# Mutating a minibinder against a YbgC/FadM thioesterase

The target was a YbgC/FadM family acyl-CoA thioesterase from Burkholderiales. Its binding site comprised a strand running from Phe69 to Cys79, the helical surface around Val37 and Met41, and nearby loops carrying Met34, Tyr36 and Leu130.

Target sequence: MQNSALSNINVSSTPGHFSIVLRVYNQDIDAGRMVYVGNYMNFMERARTEWFHHLGLNQRFVERHYRAFFVARDLHLDCFSPAYLDDVLKVSIRVKSLGRTKMVWAHTIERDGILASADLTAVWVDLKSLKPVAMPPEVREKFQAEFERRVLPEAALQATV

Starting minibinder, 63 residues: MLREFRPVRIHVFQDEGERSVNVIMEVDGSLLEEDIEMFRDFFRKNLRRILEEKGLEFIFEVR

The predicted pose of the binder on its target:
């Protein structure tokens, strides 16, 4: 089922919000038995990777096809509370703002309440020069749909069951 | 053996004038030196590609 969650990383999409569900493993905690703050960033990156795959914009495809990619220019991360081994976390992403060459992506990590949040400013850049360039229309349209809180195009529902 | 959690705020940005990538970490309280070094190494590794490709300096501060 193309809309079903992955076995250990559940994917959920509602209008304007993409999320994954993950469990904190022993490898994610430090000697204090809490999630190491750097791993909140890693959890957010995993959610972004799944989001791009969901949109058909996985990194390898984008670099090969468009000879460009998103570069993080600015990150504001707030870590409010710890997570612990075996916690189940929901990591969510939405488009907070959308421009010609850049976007802001808002992330949250939740258990009972919000444990961490981040705003990441991503810029679409040429692979070789690393200079900002305009997003291709079809790429921008995918994020525009997310920004307008629309359901993904119906092509994602074409699988035979 | 849970240790006390310390809320943090982290700002990562490129400084065009200084040709650097800056990481500013704000902590409520103090950190052990080993934790500071662990964070510095984490960010250096994660920023390595952009630092090397653009020839940028890495600046890490704890406040």
């Amino acid at each position: 089922m193309q809309n079903s969650a992955l076995s250990n990383i559940n994917v959920s999409s509602t209008p304007g919000h993409f999320s994954i569900v993950l469990r904190v493993y022993n490898q994610d905690i430090d000697a204090g038995r809490m999630v190491y703050v750097g791993n909140y960033m890693n959890f957010m990156e995993r959610a972004r990777t799944e989001w791009f795959h969901h949109l058909g914009l996985n990194q390898r495809f984008v670099e090969r096809h468009y000879r460009a990619f998103f570069v993080a220019r600015d990150l504001h991360l707030d870590c409010f509370s710890p997570a612990y081994l075996d916690d189940v976390l929901k990591v969510s992403i939405r488009v907070k703002s959308l421009g010609r060459t850049k976007m802001v992506w808002a992330h949250t990590i939740e258990r009972d309440g919000i444990l961490a949040s981040a705003d990441l400013t991503a810029v679409w850049v040429d692979l070789k020069s690393l200079k900002p360039v305009a997003m291709p229309p079809e790429v921008r349209e995918k994020f525009q749909a997310e920004f307008e809180r629309r359901v993904l195009p119906e092509a994602a529902l074409q699988a035979t069951v | 053996m849970l240790r006390e959690f310390r809320p943090v705020r982290i700002h990562v940005f490129q400084d065009e004038g200084e040709r650097s990538v800056n990481v500013i970490m704000e902590v409520d309280g103090s950190l052990l030196e080993e934790d500071i070094e662990m964070f510095r190494d984490f960010f250096r590794k994660n920023l390595r590609r952009i630092l090397e490709e653009k020839g940028l300096e890495f600046i890490f501060e704890v406040r």

Every structure and outcome here was computed, and none came from a binding experiment. Each mutant was compared with the working design, the best one up to that point.

## 1. F39Y and E53D

F39Y with E53D left predicted binding about the same. On the binder's helix, Tyr39 kept phenylalanine's contact with target Val37 but lost target Tyr36, while Asp53 gave up a marginal contact with target Leu130. The starting sequence remained the working design.

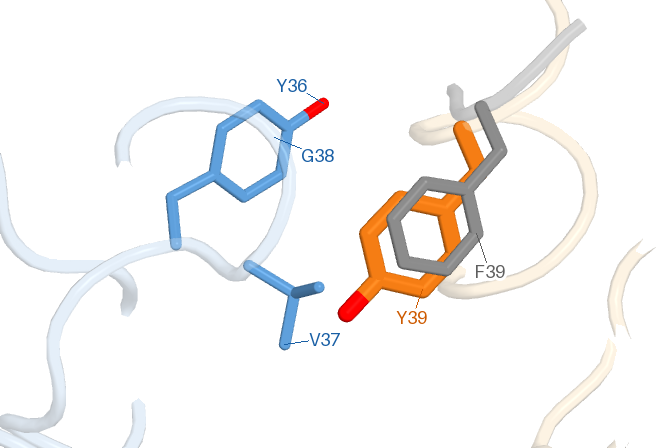
F39Y near target Tyr36, Val37 and Gly38, with the old side chain gray, the new one orange and target residues blue. The close-ups each come from a single predicted structure, whose polar contacts are dashed; the discussion ignores those that don't recur across predictions.

## 2. E4D and R9M

The E4D/R9M mutant performed comparably in silico and was not kept. Binder Asp4 no longer grazed target Met34, and Met9 gave up arginine's salt bridge to target Asp78. New bonds from binder Gln14 and Glu16 to target Arg73 may have compensated.

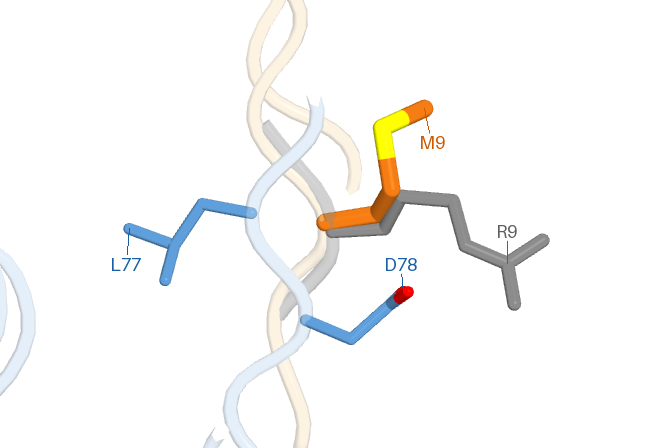
R9M beside target Leu77 and Asp78.

## 3. R3W and I10L

R3W with I10L was predicted to impair binding severely and was discarded. Binder Arg3 had formed a salt bridge with target Asp30, and Ile10 had paired with target Leu77 while touching Val37. The mutant had no reliable modelled placement, so neither mutation could be singled out.

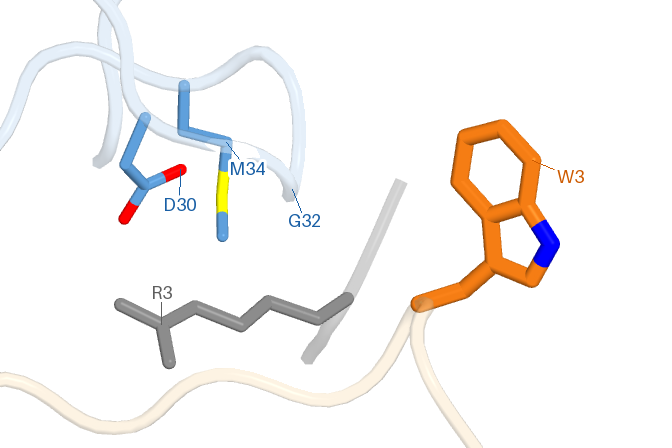
R3W laid onto the earlier design's pose, near target Asp30, Gly32 and Met34.

## 4. R9Q and F43L

The R9Q/F43L mutant underperformed in silico and was dropped. Binder Gln9 rested on target His76 instead of bridging to Asp78, and Leu43 lost target Met41. The binder's strand slipped by two residues, with Val8 and Ile10 now bonding to target Leu77 and Leu75. This altered pairing may have been the cost.

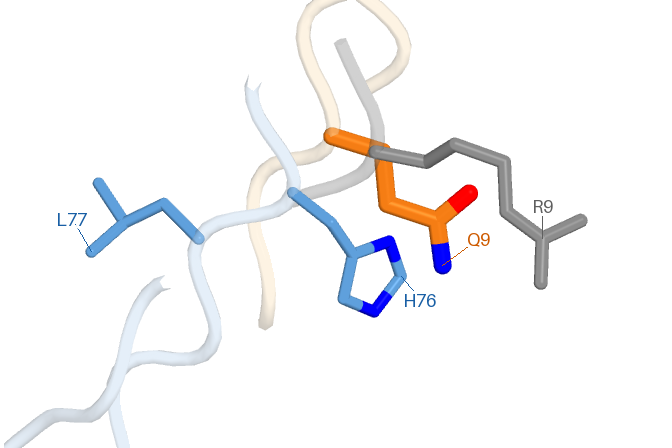
R9Q near target His76 and Leu77, with the old binder laid onto the new pose.

## 5. V12I and F43L

V12I plus F43L had little effect on expected affinity and was not adopted. Binder Ile12 kept its backbone bond to target Leu75 and also reached Met41. This time binder Leu43 held on to target Met41, so leucine there did not inevitably disrupt the interface.

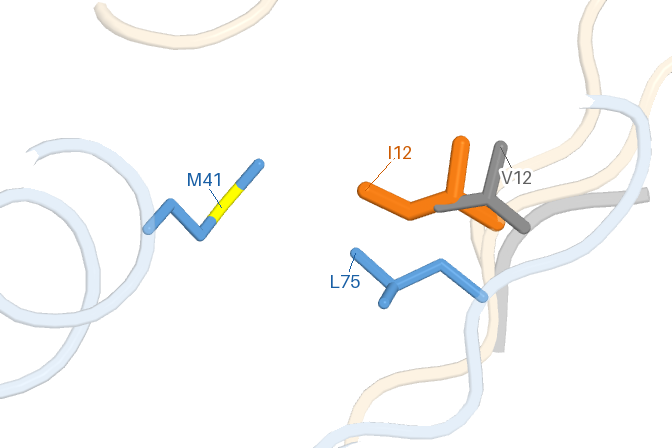
V12I beside target Met41 and Leu75.

## 6. F5E and V8K

F5E with V8K was predicted to diminish binding and was rejected. Binder Phe5 had covered target Met34 and Cys79 through Pro82, whereas glutamate only skimmed Met34. Binder Lys8 retained the backbone bond to target Cys79 but lost valine's packing there and on Val37. Charged side chains probably suited this largely nonpolar patch poorly.

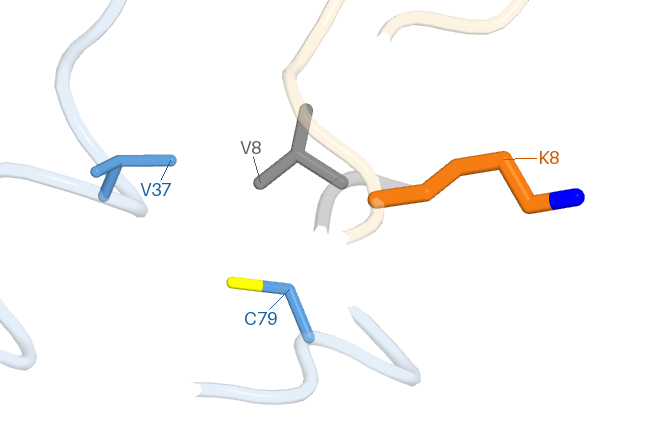
V8K near target Val37 and Cys79.

## 7. F39Y and F43Q

The F39Y/F43Q mutant was expected to be a weaker binder and was set aside. Binder Tyr39 lost target Val37, and Gln43 only brushed target Gly38 and Met41. Since F39Y had been tolerated earlier, the polar glutamine, alone or combined with it, was the likelier cause.

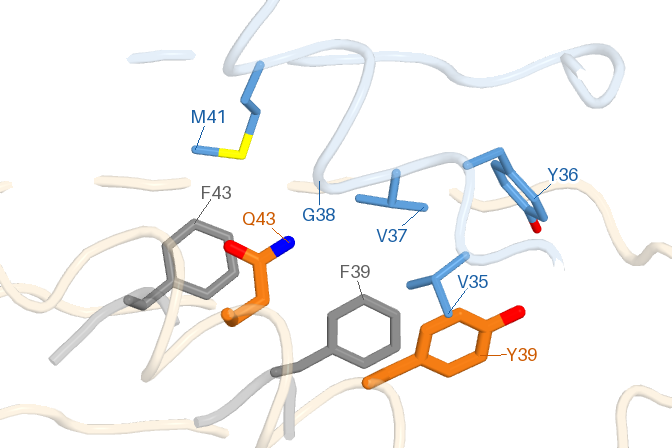
F39Y and F43Q near target Tyr36, Val37, Gly38 and Met41.

## 8. M38L and K54Y

Predicted binding held steady with M38L and K54Y, so the working design stayed. Binder position 38 had no lasting target contact either way. Binder Tyr54 kept lysine's contact with target Leu130 and added Val71, without evident benefit.

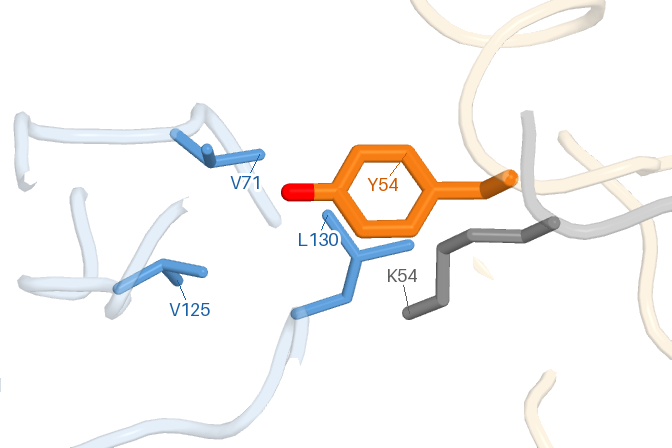
K54Y near target Val71, Val125 and Leu130.

## 9. F5Y and R49T

The F5Y/R49T mutant roughly matched the working design in silico and did not replace it. Binder Tyr5 lost target Cys79 but still covered Met34 and Phe80 through Pro82, suggesting that either aromatic ring served. Binder Thr49 shed only a faint contact with target Gln59.

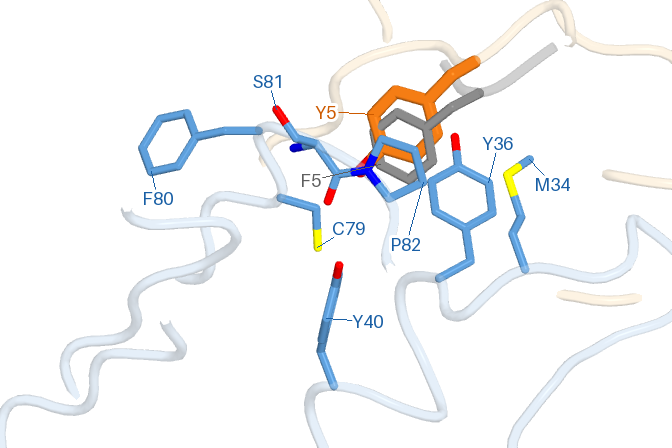
F5Y against target Met34, Cys79, Phe80, Ser81 and Pro82.

## 10. V8N and E53I

V8N with E53I was expected to reduce affinity and was not retained. Binder Ile53 gained packing on target Leu130, but Asn8, like lysine before it, kept only the backbone bond to target Cys79. Both results hinted that valine's nonpolar contacts mattered, though neither isolated them.

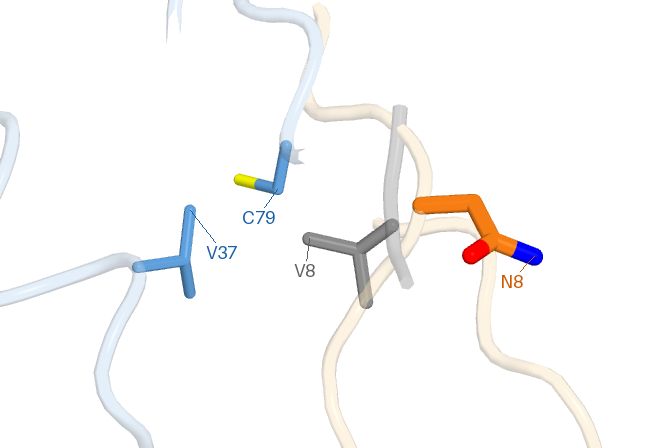
V8N beside target Val37 and Cys79.

## 11. L2H and N46P

L2H and N46P were predicted to impair binding and were dropped. Binder His2 lost leucine's contacts with target Arg33 and Tyr84. Binder position 46 made no steady contact before or after, but proline lacks a backbone hydrogen bond donor and may have strained the helix.

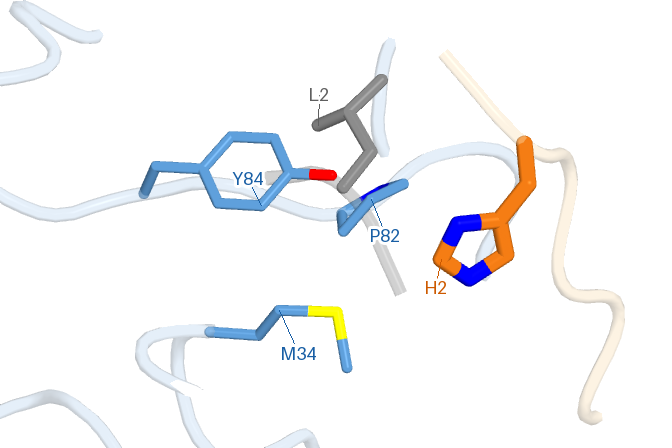
L2H near target Met34, Pro82 and Tyr84, with the old binder laid onto the new pose.

## 12. E4D and K54L

The E4D/K54L mutant was expected to bind about as well and was not carried forward. Binder Asp4 grazed target Met34 as glutamate had. Binder Leu54 lay against target Leu130, a contact that the carbon atoms of lysine, tyrosine or leucine could apparently all supply.

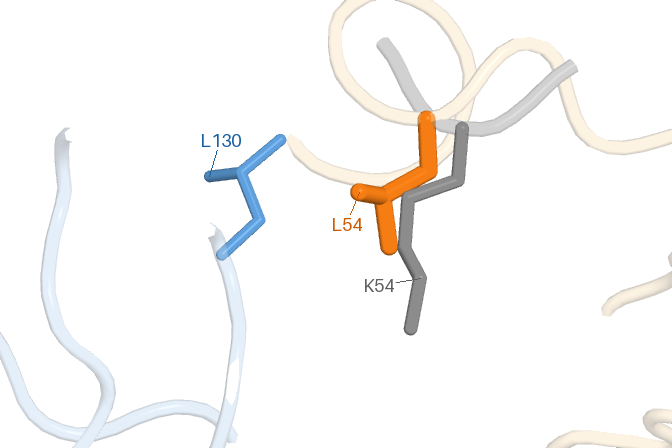
K54L beside target Leu130.

## 13. Q14M and F39V

Q14M with F39V underperformed in silico and was discarded. Binder Met14 lost a slight contact with target Arg73, while Val39 touched target Met41 instead of Tyr36 and Val37. Binder His11 also let go of target His76. Valine may have been too small to replace the ring.

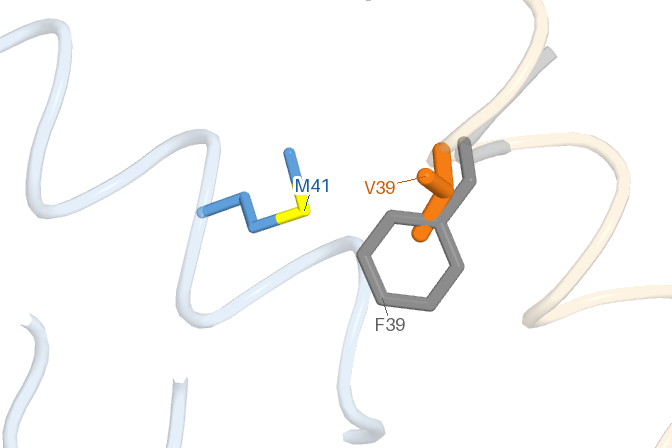
F39V near target Met41, with the old binder laid onto the new pose.

## 14. R9S and M38R

R9S and M38R made little predicted difference, leaving the working design unchanged. Binder Ser9 replaced the salt bridge to target Asp78 with a hydrogen bond. Binder Arg38 gained a salt bridge to target Asp30 and packing on Tyr36, perhaps balancing that exchange.

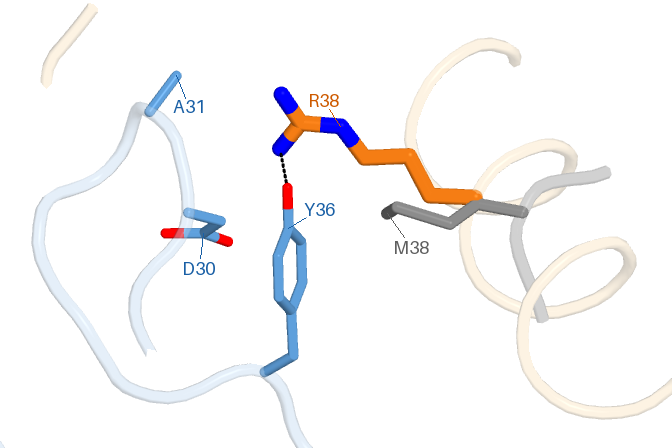
M38R near target Asp30, Ala31 and Tyr36.

## 15. D15E and L56K

The D15E/L56K mutant outperformed the starting sequence in silico and became the working design. Neither binder position, one in the strand and one in a loop, steadily touched the target before or after. Binder Leu51 newly met target Arg73, but the contacts offered no clear explanation.

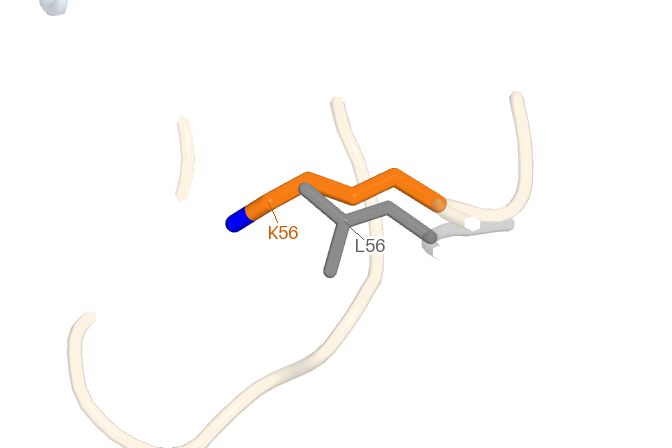
L56K, with no target residue close enough to be drawn.

## 16. F42Y and F43W

F42Y with F43W was predicted to diminish binding and was rejected. Binder Tyr42 hydrogen-bonded to the backbone of target Gly38 but left Met41. Binder Trp43 touched target Val37, Met41 and Leu77, where phenylalanine in the working design touched only Val37. Despite these additions, the larger side chains may have crowded the interface, and binder Leu51 lost target Arg73.

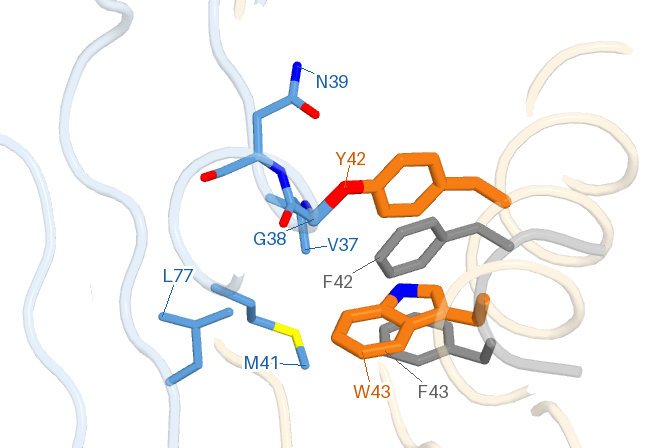
F42Y and F43W near target Val37, Gly38, Met41 and Leu77.

## 17. Q14W and E53K

Q14W with E53K was predicted to boost binding greatly, and this mutant became the working design. Binder Gln14 had only brushed target Arg73, whereas tryptophan lay against Val71 and Arg73 and hydrogen-bonded to the Ala72 backbone. Its broad ring and NH donor plausibly suited this stretch of strand. Binder Lys53 reached target Leu130, which glutamate had not steadily contacted.

The binder also shifted, bringing its Leu31 onto target Val37 and its Leu32 and Glu34 onto target Tyr36, while some older packing was lost. The gain could not be assigned to either mutation alone.

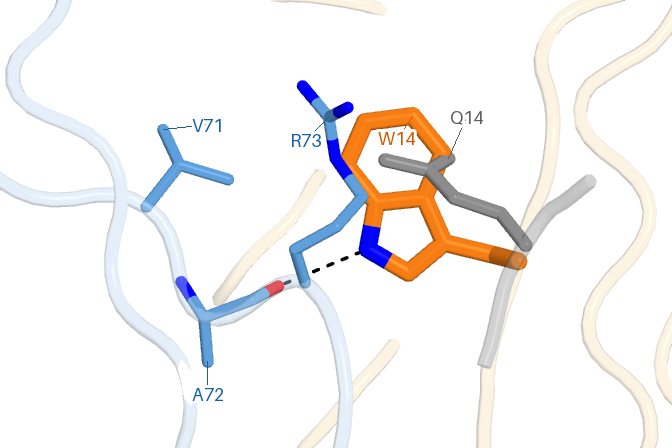
Q14W against target Val71, Ala72 and Arg73.

## The final design

The best design overall carried Q14W, D15E, E53K and L56K. It far outperformed the start in silico, and its interface was modelled with confidence.

Final sequence: MLREFRPVRIHVFWEEGERSVNVIMEVDGSLLEEDIEMFRDFFRKNLRRILEKKGKEFIFEVR

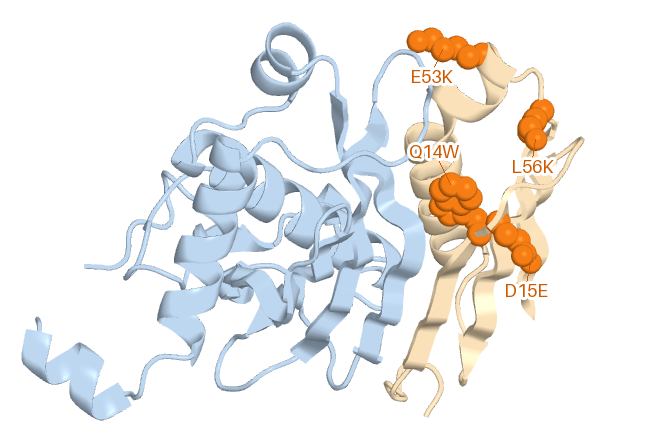
The final complex, with the target pale blue, the binder pale orange and side chains that differ from the start as orange spheres.

## What the predictions favored

The predictions favored a binder strand whose Val8, Ile10 and Val12 paired with target Cys79, Leu77 and Leu75. An aromatic ring at binder position 5 covered the target patch around Met34 and Pro82. At the strand's other end, binder Trp14 met target Val71 through Arg73, favored in combination with binder Lys53 on target Leu130.

On the binder's helix, Phe39, Phe42 and Phe43 supplied nonpolar packing across target Val37, Met41, Ala72 and Leu75, while Asp35 and Asn46 hydrogen-bonded to the target backbone. Binder position 54 accepted varied side chains, and the salt bridge from binder Arg9 to target Asp78 appeared replaceable.

Because mutations came in pairs, the warnings remained tentative. The predictions disfavored mutants with charge at binder position 5, polar side chains at 8, valine at 39, glutamine at 43, proline in the helix, or enlargement of both 42 and 43. The designs that fared worst in the models or lost their strand pairing argued for preserving the strand's register and avoiding R3W together with I10L.